Editing an antibody against 7,8-dihydroneopterin aldolase

The target was a bacterial 7,8-dihydroneopterin aldolase: MDSFDRIDIEDLHLRCVIGIHDWERKITQDVIVGVTLFADLRAAGASDDIADTVDYKTTTKAIIKMVESSSFQLVEALAEEVATLCLENSRVMRCRIAVQKPGALRFARTVGVTIERSRPA

The starting antibody Fv, numbered sequentially along its heavy (H:) and light (L:) chains, was: VH: QVQLQQSGAELVKPGASVKLSCKASGYTITDYAMQWVKQRPGQGLEWIGEIYPRHGDTNYNQKFKGKATLTVDTSSSTAYMQLSSLTSEDSAVYYCANLNQLFNYWGQGTTLTVSS VL: DVVMTQTPLSLPVSLGDQASISCRSSQSLLRPSARSSFHWYLQKPGQSPKLLIYKVSKRYSGVPDRFSGSGSGTDFTLKISRVEAEDLGVYFCSQGGGTTDTFGGGTKLEIK

This is the structural model for those sequences.
């Protein structure tokens, strides 16, 4: 009943200014952004009409532009803004956002946050 | 020193095409998006579009779709804008720029004159 | 598309005056970092535009503290506390809160 279909936008490899340290404020770093959009895809699947689908291409372009021009201190804040962009599309009922900062911790492959956000009722 | 060096003034006839260049120096061109901006004499700024040299993706102002084509040659650190089917409305100064809030540099502008 | 409307189009001042320039967006810029896409530029005569204020209120490197920006939602303001001769030129607001950027129409700051 509450389950939605999903669109997966995996491992967007982007660069931005991110972090709190003075040296981080002066350089771009790799971030990896994963997005899951939860929506009802049945109408698009039945009609084969692009007017019925989630325009994930436009959402992805907006995410890329926002992230690569951003300078957040916290990966949590970056993830929140990505979630906000996803939910601007009214067909997206919920999203899951993962933001990873590879190489930020010695001996770890990556470190990051994963959040889920839903459209307000 | 960061510098965006644009190609020289162009005088072209209506209906022709032109390709403007913007050579980046003092930074690695793949680090930042390159934007193009139009300014007609005595008028404001119009954002034409941008290209991300690292992955080649582009965004265009709807007004310039079909008019402008943005490309980049990363090996020569040079961005290009081709303008097609030129009319007198395309006569303007064209800037390349990095419009990043932490990395903001503008070329000197290229004057394009479209005249019979 | 987001339309950015500036007022006034021309602002005559005497040196030392306070100046105030307004910019209104056709869509609200209230998202958590939507304000991070709103900027001000100055184009001095014969020069390329240069970034002046970013993220509504933050001064770009080398910009004097007599410049200040404020605003939220649809209404944004640039203030100059004491106009100097080097401040003369055309001021543009901009936003980039989607896949495109848009500029305001400009405000010419000039001597009375």
């Amino acid at each position: 009943m509450d389950s939605f279909d999903r669109i997966d936008i995996e491992d967007l490899h982007l660069r931005c200014v991110i972090g709190i340290h003075d040296w981080e404020r002066k350089i771009t770093q790799d971030v990896i952004v994963g997005v899951t959009l939860f929506a009802d895809l049945r109408a698009a699947g039945a009609s084969d009409d692009i007017a019925d689908t989630v325009d994930y291409k436009t959402t992805t372009k907006a995410i890329i532009k926002m992230v690569e021009s951003s300078s957040f201190q916290l990966v949590e804040a970056l993830a929140e803004e990505v979630a906000t962009l996803c939910l601007e599309n009214s067909r997206v009922m919920r999203c899951r956002i993962a933001v990873q900062k590879p190489g930020a911790l010695r001996f770890a492959r990556t470190v990051g946050v994963t959040i889920e956000r839903s459209r307000p009722a | 020193q960061v510098q965006l060096q644009q190609s020289g003034a162009e005088l072209v006839k209506p209906g022709a095409s032109v390709k403007l260049s913007c050579k980046a120096s003092g930074y690695t061109i793949t680090d930042y998006a390159m934007q193009w901006v139009k300014q007609r004499p005595g008028q404001g700024l119009e954002w034409i579009g941008e290209i991300y040299p690292r992955h080649g993706d582009t965004n265009y102002n709807q007004k310039f779709k079909g008019k402008a084509t943005l490309t980049v040659d990363t090996s020569s650190s040079t961005a290009y804008m081709q303008l097609s089917s030129l009319t007198s409305e395309d006569s303007a100064v064209y800037y390349c720029a990095n419009l990043n809030q932490l990395f903001n540099y503008w070329g000197q502008g290229t004057t394009l004159t479209v005249s019979s | 598309d987001v339309v950015m409307t500036q007022t006034p189009l021309s602002l005559p001042v005497s040196l030392g005056d306070q100046a105030s320039i307004s910019c209104r967006s056709s869509q609200s810029l209230l998202r958590p970092s939507a304000r991070s896409s709103f900027h001000w530029y100055l184009q001095k005569p014969g020069q390329s535009p240069k970034l002046l204020i970013y993220k509504v209120s933050k001064r770009y490197s080398g910009v004097p503290d007599r410049f200040s920006g404020s605003g939220s939602g649809t209404d944004f303001t640039l203030k100059i506390s004491r106009v100097e001769a080097e401040d003369l030129g055309v001021y543009f607001c901009s936003q980039g809160g989607g896949t495109t950027d848009t500029f305001g129409g400009g405000t010419k700051l000039e001597i009375k």

All structures and binding changes here came from a model's predictions for each variant, and none was measured.

In round one, lysine in place of H:Arg54 made for a worse predicted binder. From CDR-H2, the arginine had lain against the target's strand residues Leu14 and Arg15, hydrogen-bonded to the backbone of His13 and formed a salt bridge with Glu68. The lysine variant could not be placed reliably on the target. Charge alone was apparently not enough, perhaps because arginine's broad, flat tip can serve more partners than lysine's amine. The starting design remained the baseline, the best design so far.

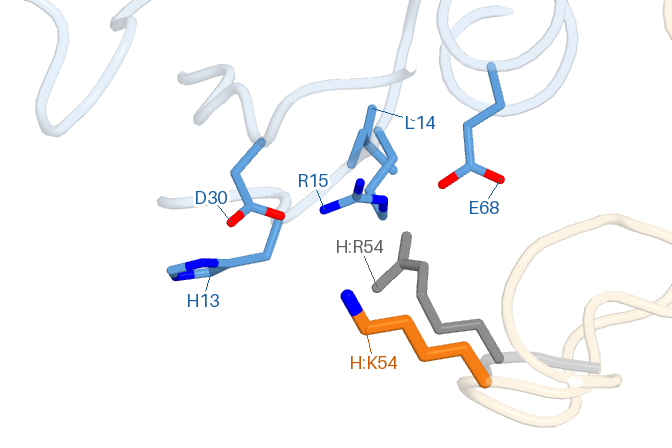
Lysine (orange) in place of H:Arg54 (gray), with target residues His13, Leu14, Arg15, Asp30 and Glu68 in blue. In every panel, a dashed line is a polar contact in that particular model; the text counts only contacts that most of the models share.

Round two put alanine in place of H:Asn100, and the predicted interaction became stronger. This CDR-H3 asparagine had only grazed the target's Glu68 and Ser69, whereas alanine nestled against Ser69. Next door, H:Gln101 gained a backbone-to-backbone hydrogen bond with Ser69, and H:Asp31 found a salt bridge with Arg15. Removing a poorly engaged polar group may have let the loop settle. The alanine joined the baseline.

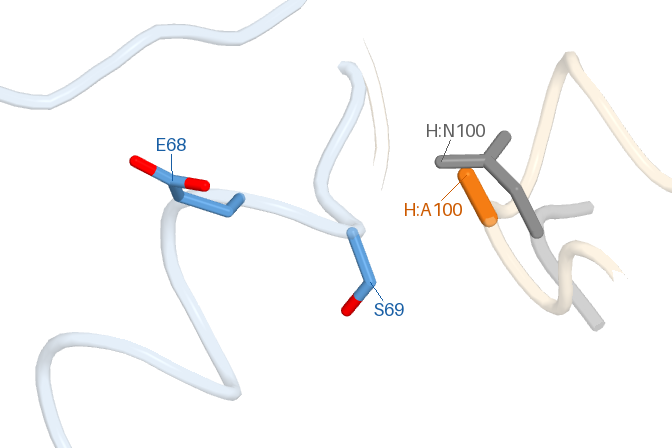
Alanine in place of H:Asn100, beside target Glu68 and Ser69.

In round three, glutamine in place of both H:Asp31 and L:Thr99 produced looser predicted binding. In CDR-H1, the salt bridge to Arg15 gave way to a glancing touch on Thr28. In CDR-L3, threonine had rested on the target helix at Lys61 and Ala62, while glutamine merely brushed Thr58, Lys61 and Lys65. Either loss could have been responsible, and neither edit was kept.

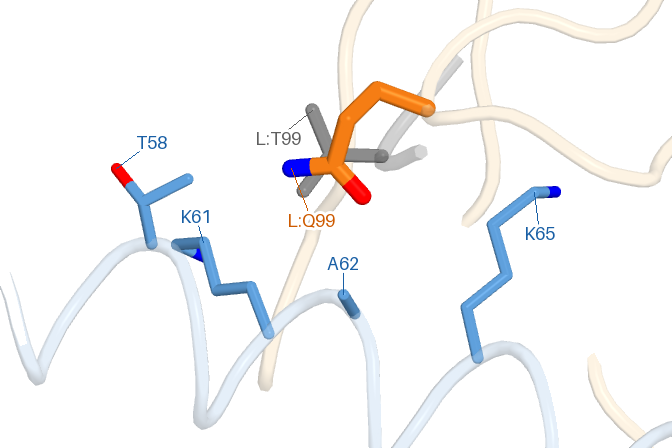
Glutamine in place of L:Thr99, with target Thr58, Lys61, Ala62 and Lys65.

Round four tried tyrosine in place of H:Asp31, which made for a worse binder in the model. The ring lay against the target's Arg15 but could not reproduce the salt bridge. A negative charge seemed to suit that arginine better than an aromatic face did, and the aspartate stayed.

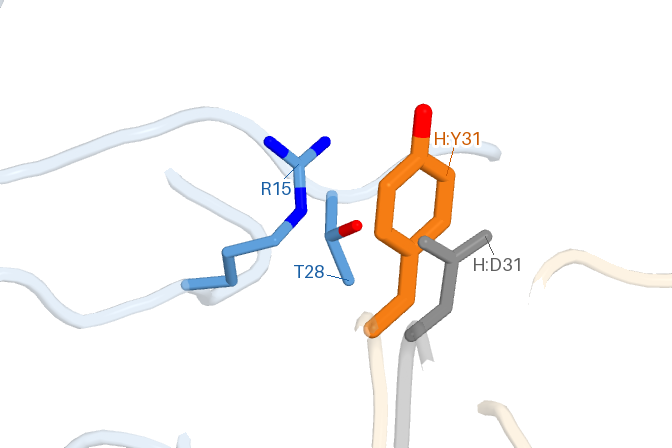
Tyrosine in place of H:Asp31, near target Arg15 and Thr28.

In round five, lysine in place of H:Leu102 weakened the predicted interaction. The CDR-H3 leucine had leaned on Ser71 in a target loop, but lysine found no lasting partner. H:Gln101 also lost its backbone-to-backbone pairing with Ser69, though it still bonded to that residue another way. This uncharged patch probably offered little to a charged side chain, and the edit was dropped.

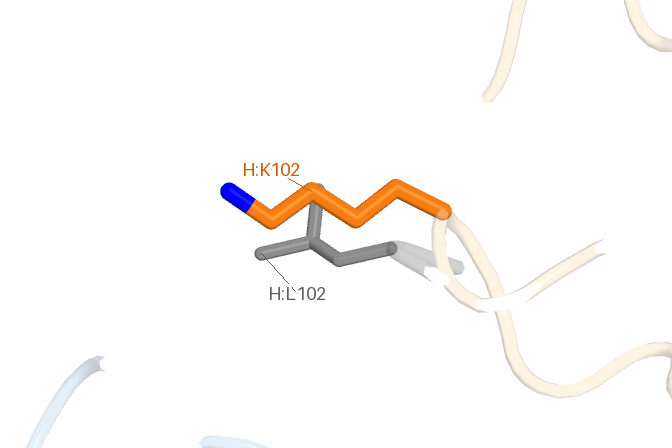
Lysine in place of H:Leu102, with the old binder overlaid on the new pose and no target residue near enough to draw.

Round six, with arginine in place of H:Ala100, gave looser computed binding. Arginine kept the contact with the target's Ser69 and added a hydrogen bond to it, but brought a positive charge close to Lys65. Despite new hydrogen bonds elsewhere, the salt bridges from H:Glu50 to Lys65 and from H:Asp31 to Arg15 disappeared. Repulsion was a plausible cause, and alanine stayed.

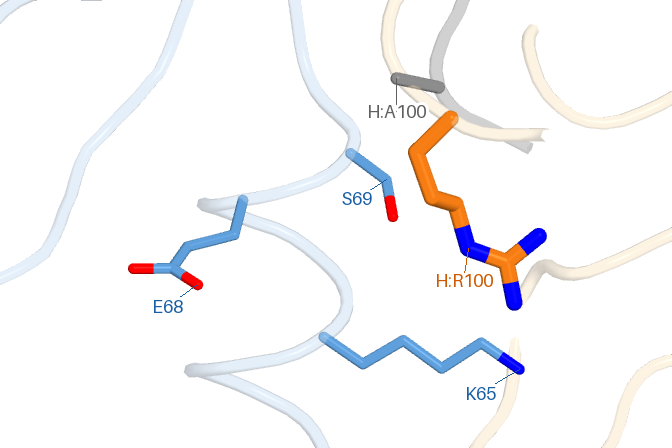
Arginine in place of H:Ala100, with target Lys65, Glu68 and Ser69.

In round seven, glutamate in place of L:Arg31 made for a far worse predicted binder. The CDR-L1 arginine had lain against Glu88 and formed a salt bridge with it, on a target helix that also carries Glu80 and Glu81. With the charge reversed, the model found no convincing arrangement of the complex. Setting an acid against this acidic helix was the likely problem, and the baseline stood.

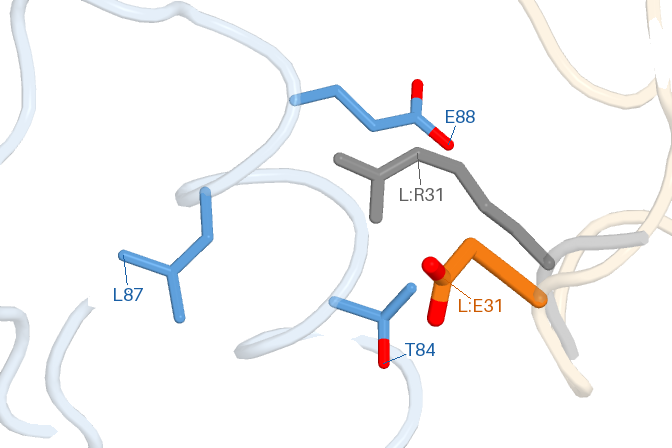
Glutamate in place of L:Arg31, overlaid on the earlier design's pose, with target Thr84, Leu87 and Glu88.

Round eight combined phenylalanine in place of H:Tyr52 with alanine in place of H:Leu102, and the predicted interaction grew stronger. The CDR-H2 tyrosine had sat on the target's Ile64 and Glu68. Without its hydroxyl, the ring also reached Lys65, whose long carbon stem suits a nonpolar neighbor. Alanine traded leucine's contact with Ser71 for one with Val17. H:His55 gained a hydrogen bond to Glu68, while H:Asp31 lost its bridge to Arg15. The edits could not be credited separately, and both entered the baseline.

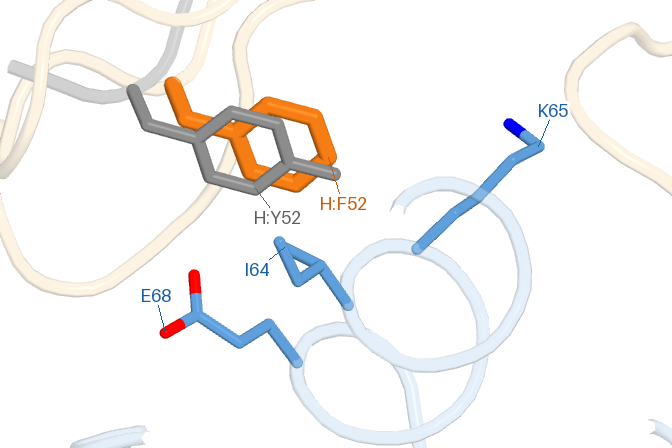
Phenylalanine in place of H:Tyr52, with target Ile64, Lys65 and Glu68.

In round nine, tryptophan in place of L:Arg35 produced tighter modelled binding. This CDR-L1 arginine had made no consistent contact with the target. Tryptophan settled against Met66, Ser70, Phe72 and Glu81, spanning both helices and the loop between them. Nearby, L:Pro32 came to rest on Thr84 and L:Ser33 on Glu80, although H:His55 let go of Glu68. Covering the nonpolar methionine and phenylalanine with a broad ring probably drove the gain, and tryptophan was carried forward.

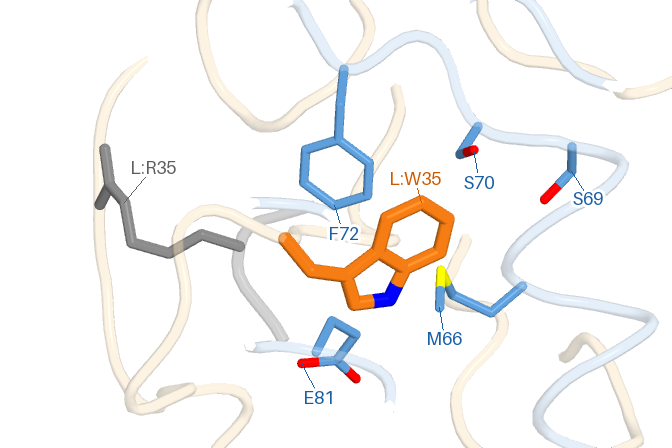
Tryptophan in place of L:Arg35, with the old binder overlaid on the new pose, among target Met66, Ser69, Ser70, Phe72 and Glu81.

Round ten paired leucine in place of L:Tyr54 with lysine in place of L:Gly98, making for a better predicted binder. The framework tyrosine had just skimmed the target's Ser71, and leucine made no stable contact. In CDR-L3, glycine had hardly reached Ala62 and Lys65, whereas lysine stretched along Ala62 and formed a salt bridge with Glu88. Its neighbor L:Thr99 slipped off Ala62. The new bridge was an appealing explanation, but neither edit was tested alone. Both joined the baseline.

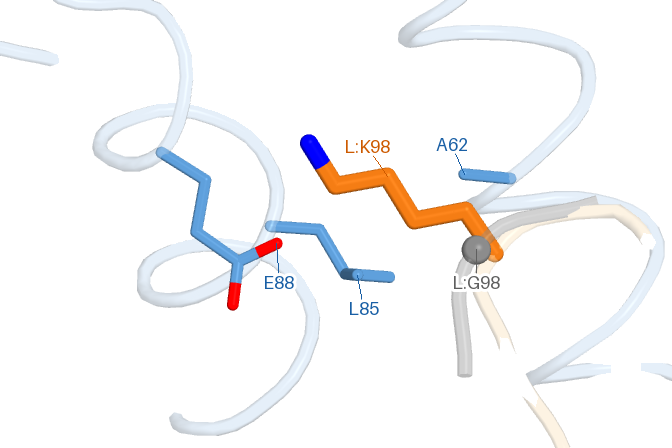
Lysine in place of L:Gly98, with target Ala62, Leu85 and Glu88.

Round eleven put arginine back in place of L:Trp35, and the computed interaction became weaker. Arginine again found no regular partner, leaving the ring's contacts with the target's Met66, Ser70, Phe72 and Glu81 unreplaced. L:Lys98 also lost its bridge to Glu88. The reversal supported the value of tryptophan, which stayed.

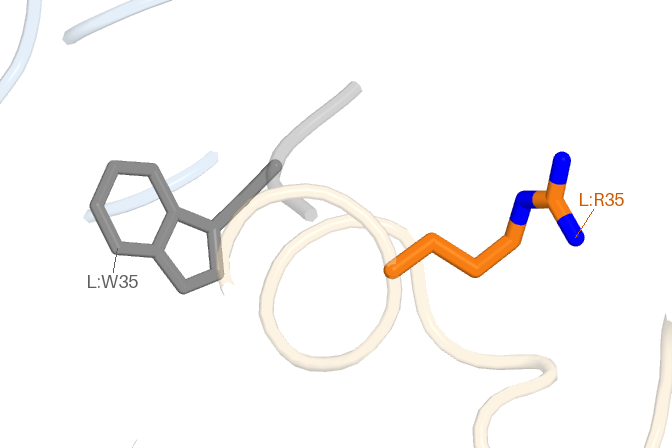
Arginine in place of L:Trp35, with the old binder overlaid on the new pose and no target residue within drawing range.

In round twelve, leucine in place of H:His55 produced roughly equivalent predicted binding. The CDR-H2 histidine, which had regained its hydrogen bond to the target's Glu68 in this baseline, gave way to a side chain resting on Ile64. A nonpolar contact seemed to compensate for a polar one, and the baseline kept histidine.

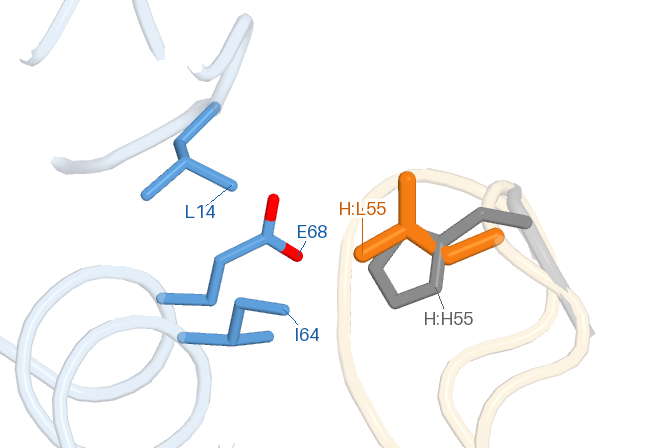
Leucine in place of H:His55, near target Leu14, Ile64 and Glu68.

In round thirteen, histidine in place of H:Ala100 left the binder essentially unchanged in the model. Histidine kept the contact with the target's Ser69, reached Val17 and hydrogen-bonded to the backbones of Glu68 and Ser70. Those additions brought no clear gain, possibly because H:Arg54 now sat near the like-charged Arg15. The site evidently had room for a ring, so arginine's earlier setback was probably about more than bulk. Alanine was retained.

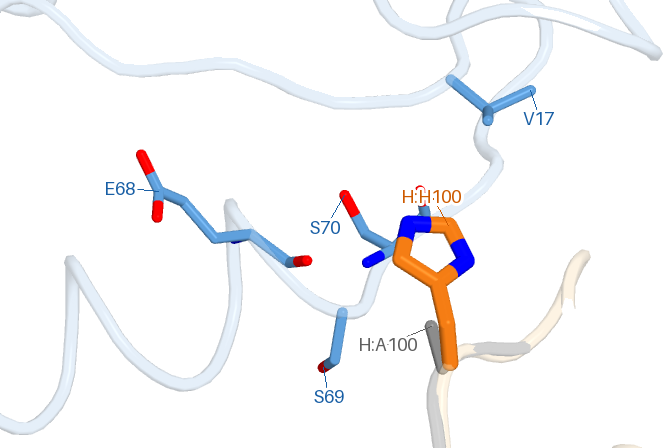
Histidine in place of H:Ala100, with target Val17, Glu68, Ser69 and Ser70.

In round fourteen, isoleucine in place of L:Arg31 made the predicted interaction far weaker. Arginine had been bridging to the target's Glu81 and Glu88, and isoleucine held on to nothing. L:Pro32 also left Thr84, and L:Ser33 lost its contact with Glu80 and its hydrogen bond to Glu81. Since both a neutral and an acidic replacement had fared badly, the long, positive side chain appeared to anchor CDR-L1. It stayed.

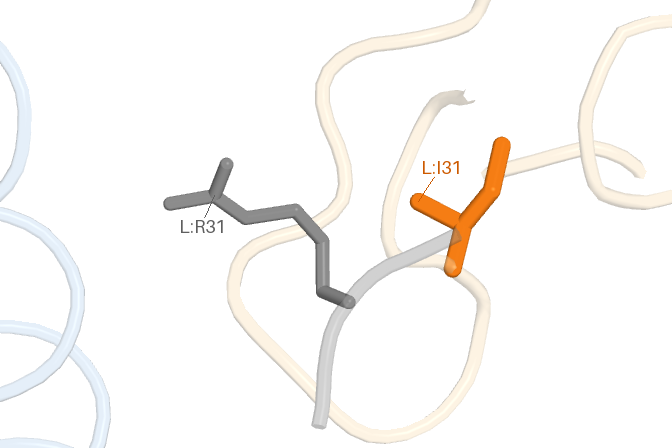
Isoleucine in place of L:Arg31, with the old binder overlaid on the new pose and no target residue close enough to show.

In round fifteen, tryptophan in place of H:Phe52 together with tyrosine in place of H:Gln101 produced far looser predicted binding. Tryptophan kept the contacts with the target's Ile64, Lys65 and Glu68 and added a hydrogen bond to Glu68. Tyrosine preserved the backbone pairing with Ser69. The contacts did not explain the drop, and neither edit could be singled out. Both were discarded.

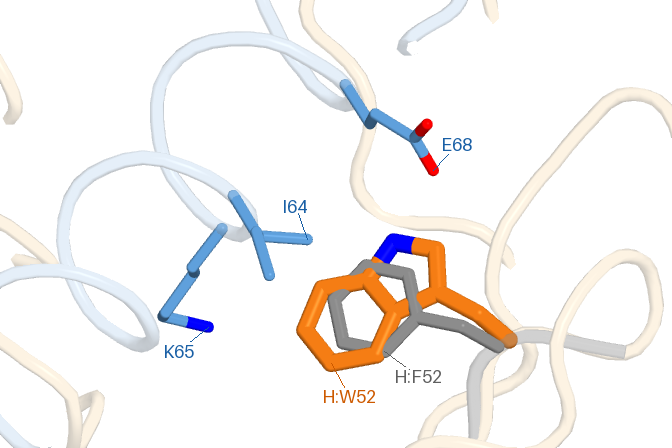
Tryptophan in place of H:Phe52, with target Ile64, Lys65 and Glu68.

The best design overall was the baseline from round ten, carrying H:Phe52, H:Ala100, H:Ala102, L:Trp35, L:Leu54 and L:Lys98. It was predicted to bind far better than the start, with a confidently modelled interface.

Its sequence was: VH: QVQLQQSGAELVKPGASVKLSCKASGYTITDYAMQWVKQRPGQGLEWIGEIFPRHGDTNYNQKFKGKATLTVDTSSSTAYMQLSSLTSEDSAVYYCANLAQAFNYWGQGTTLTVSS VL: DVVMTQTPLSLPVSLGDQASISCRSSQSLLRPSAWSSFHWYLQKPGQSPKLLILKVSKRYSGVPDRFSGSGSGTDFTLKISRVEAEDLGVYFCSQGGKTTDTFGGGTKLEIK

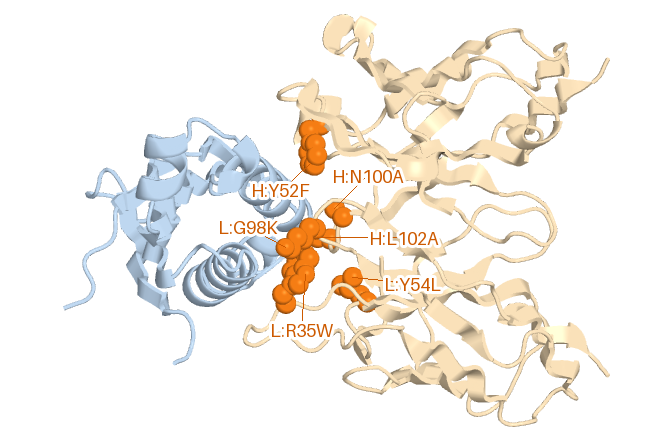
The final complex, with the target in pale blue, the binder in pale orange and side chains that differ from the start as orange spheres.

The predictions favored a binder that met each charged patch of this target with the opposite charge. The acidic helix bearing Glu81 and Glu88 called above all for arginine at L:31, with L:Lys98 alongside it in the best design. H:Arg54 tied Glu68 to the strand from His13 to Arg15, and aspartate at H:31 suited Arg15, a bridge present again in the final model. On the basic side, H:Asp57 paired with Lys61, and H:Glu50 and L:Asp101 with Lys65, though these positions were never varied.

Between the charges, the predictions favored tryptophan at L:35 over Met66 and Phe72, and alanine or histidine at H:100 beside Ser69. Phenylalanine at H:52 over Ile64 and alanine at H:102 by Val17 were supported only as a pair, while H:55 accepted histidine or leucine. The changes to avoid were removing the charge at L:31, swapping H:Arg54 even for lysine, putting arginine at H:100 or lysine at H:102, and combining tryptophan at H:52 with tyrosine at H:101.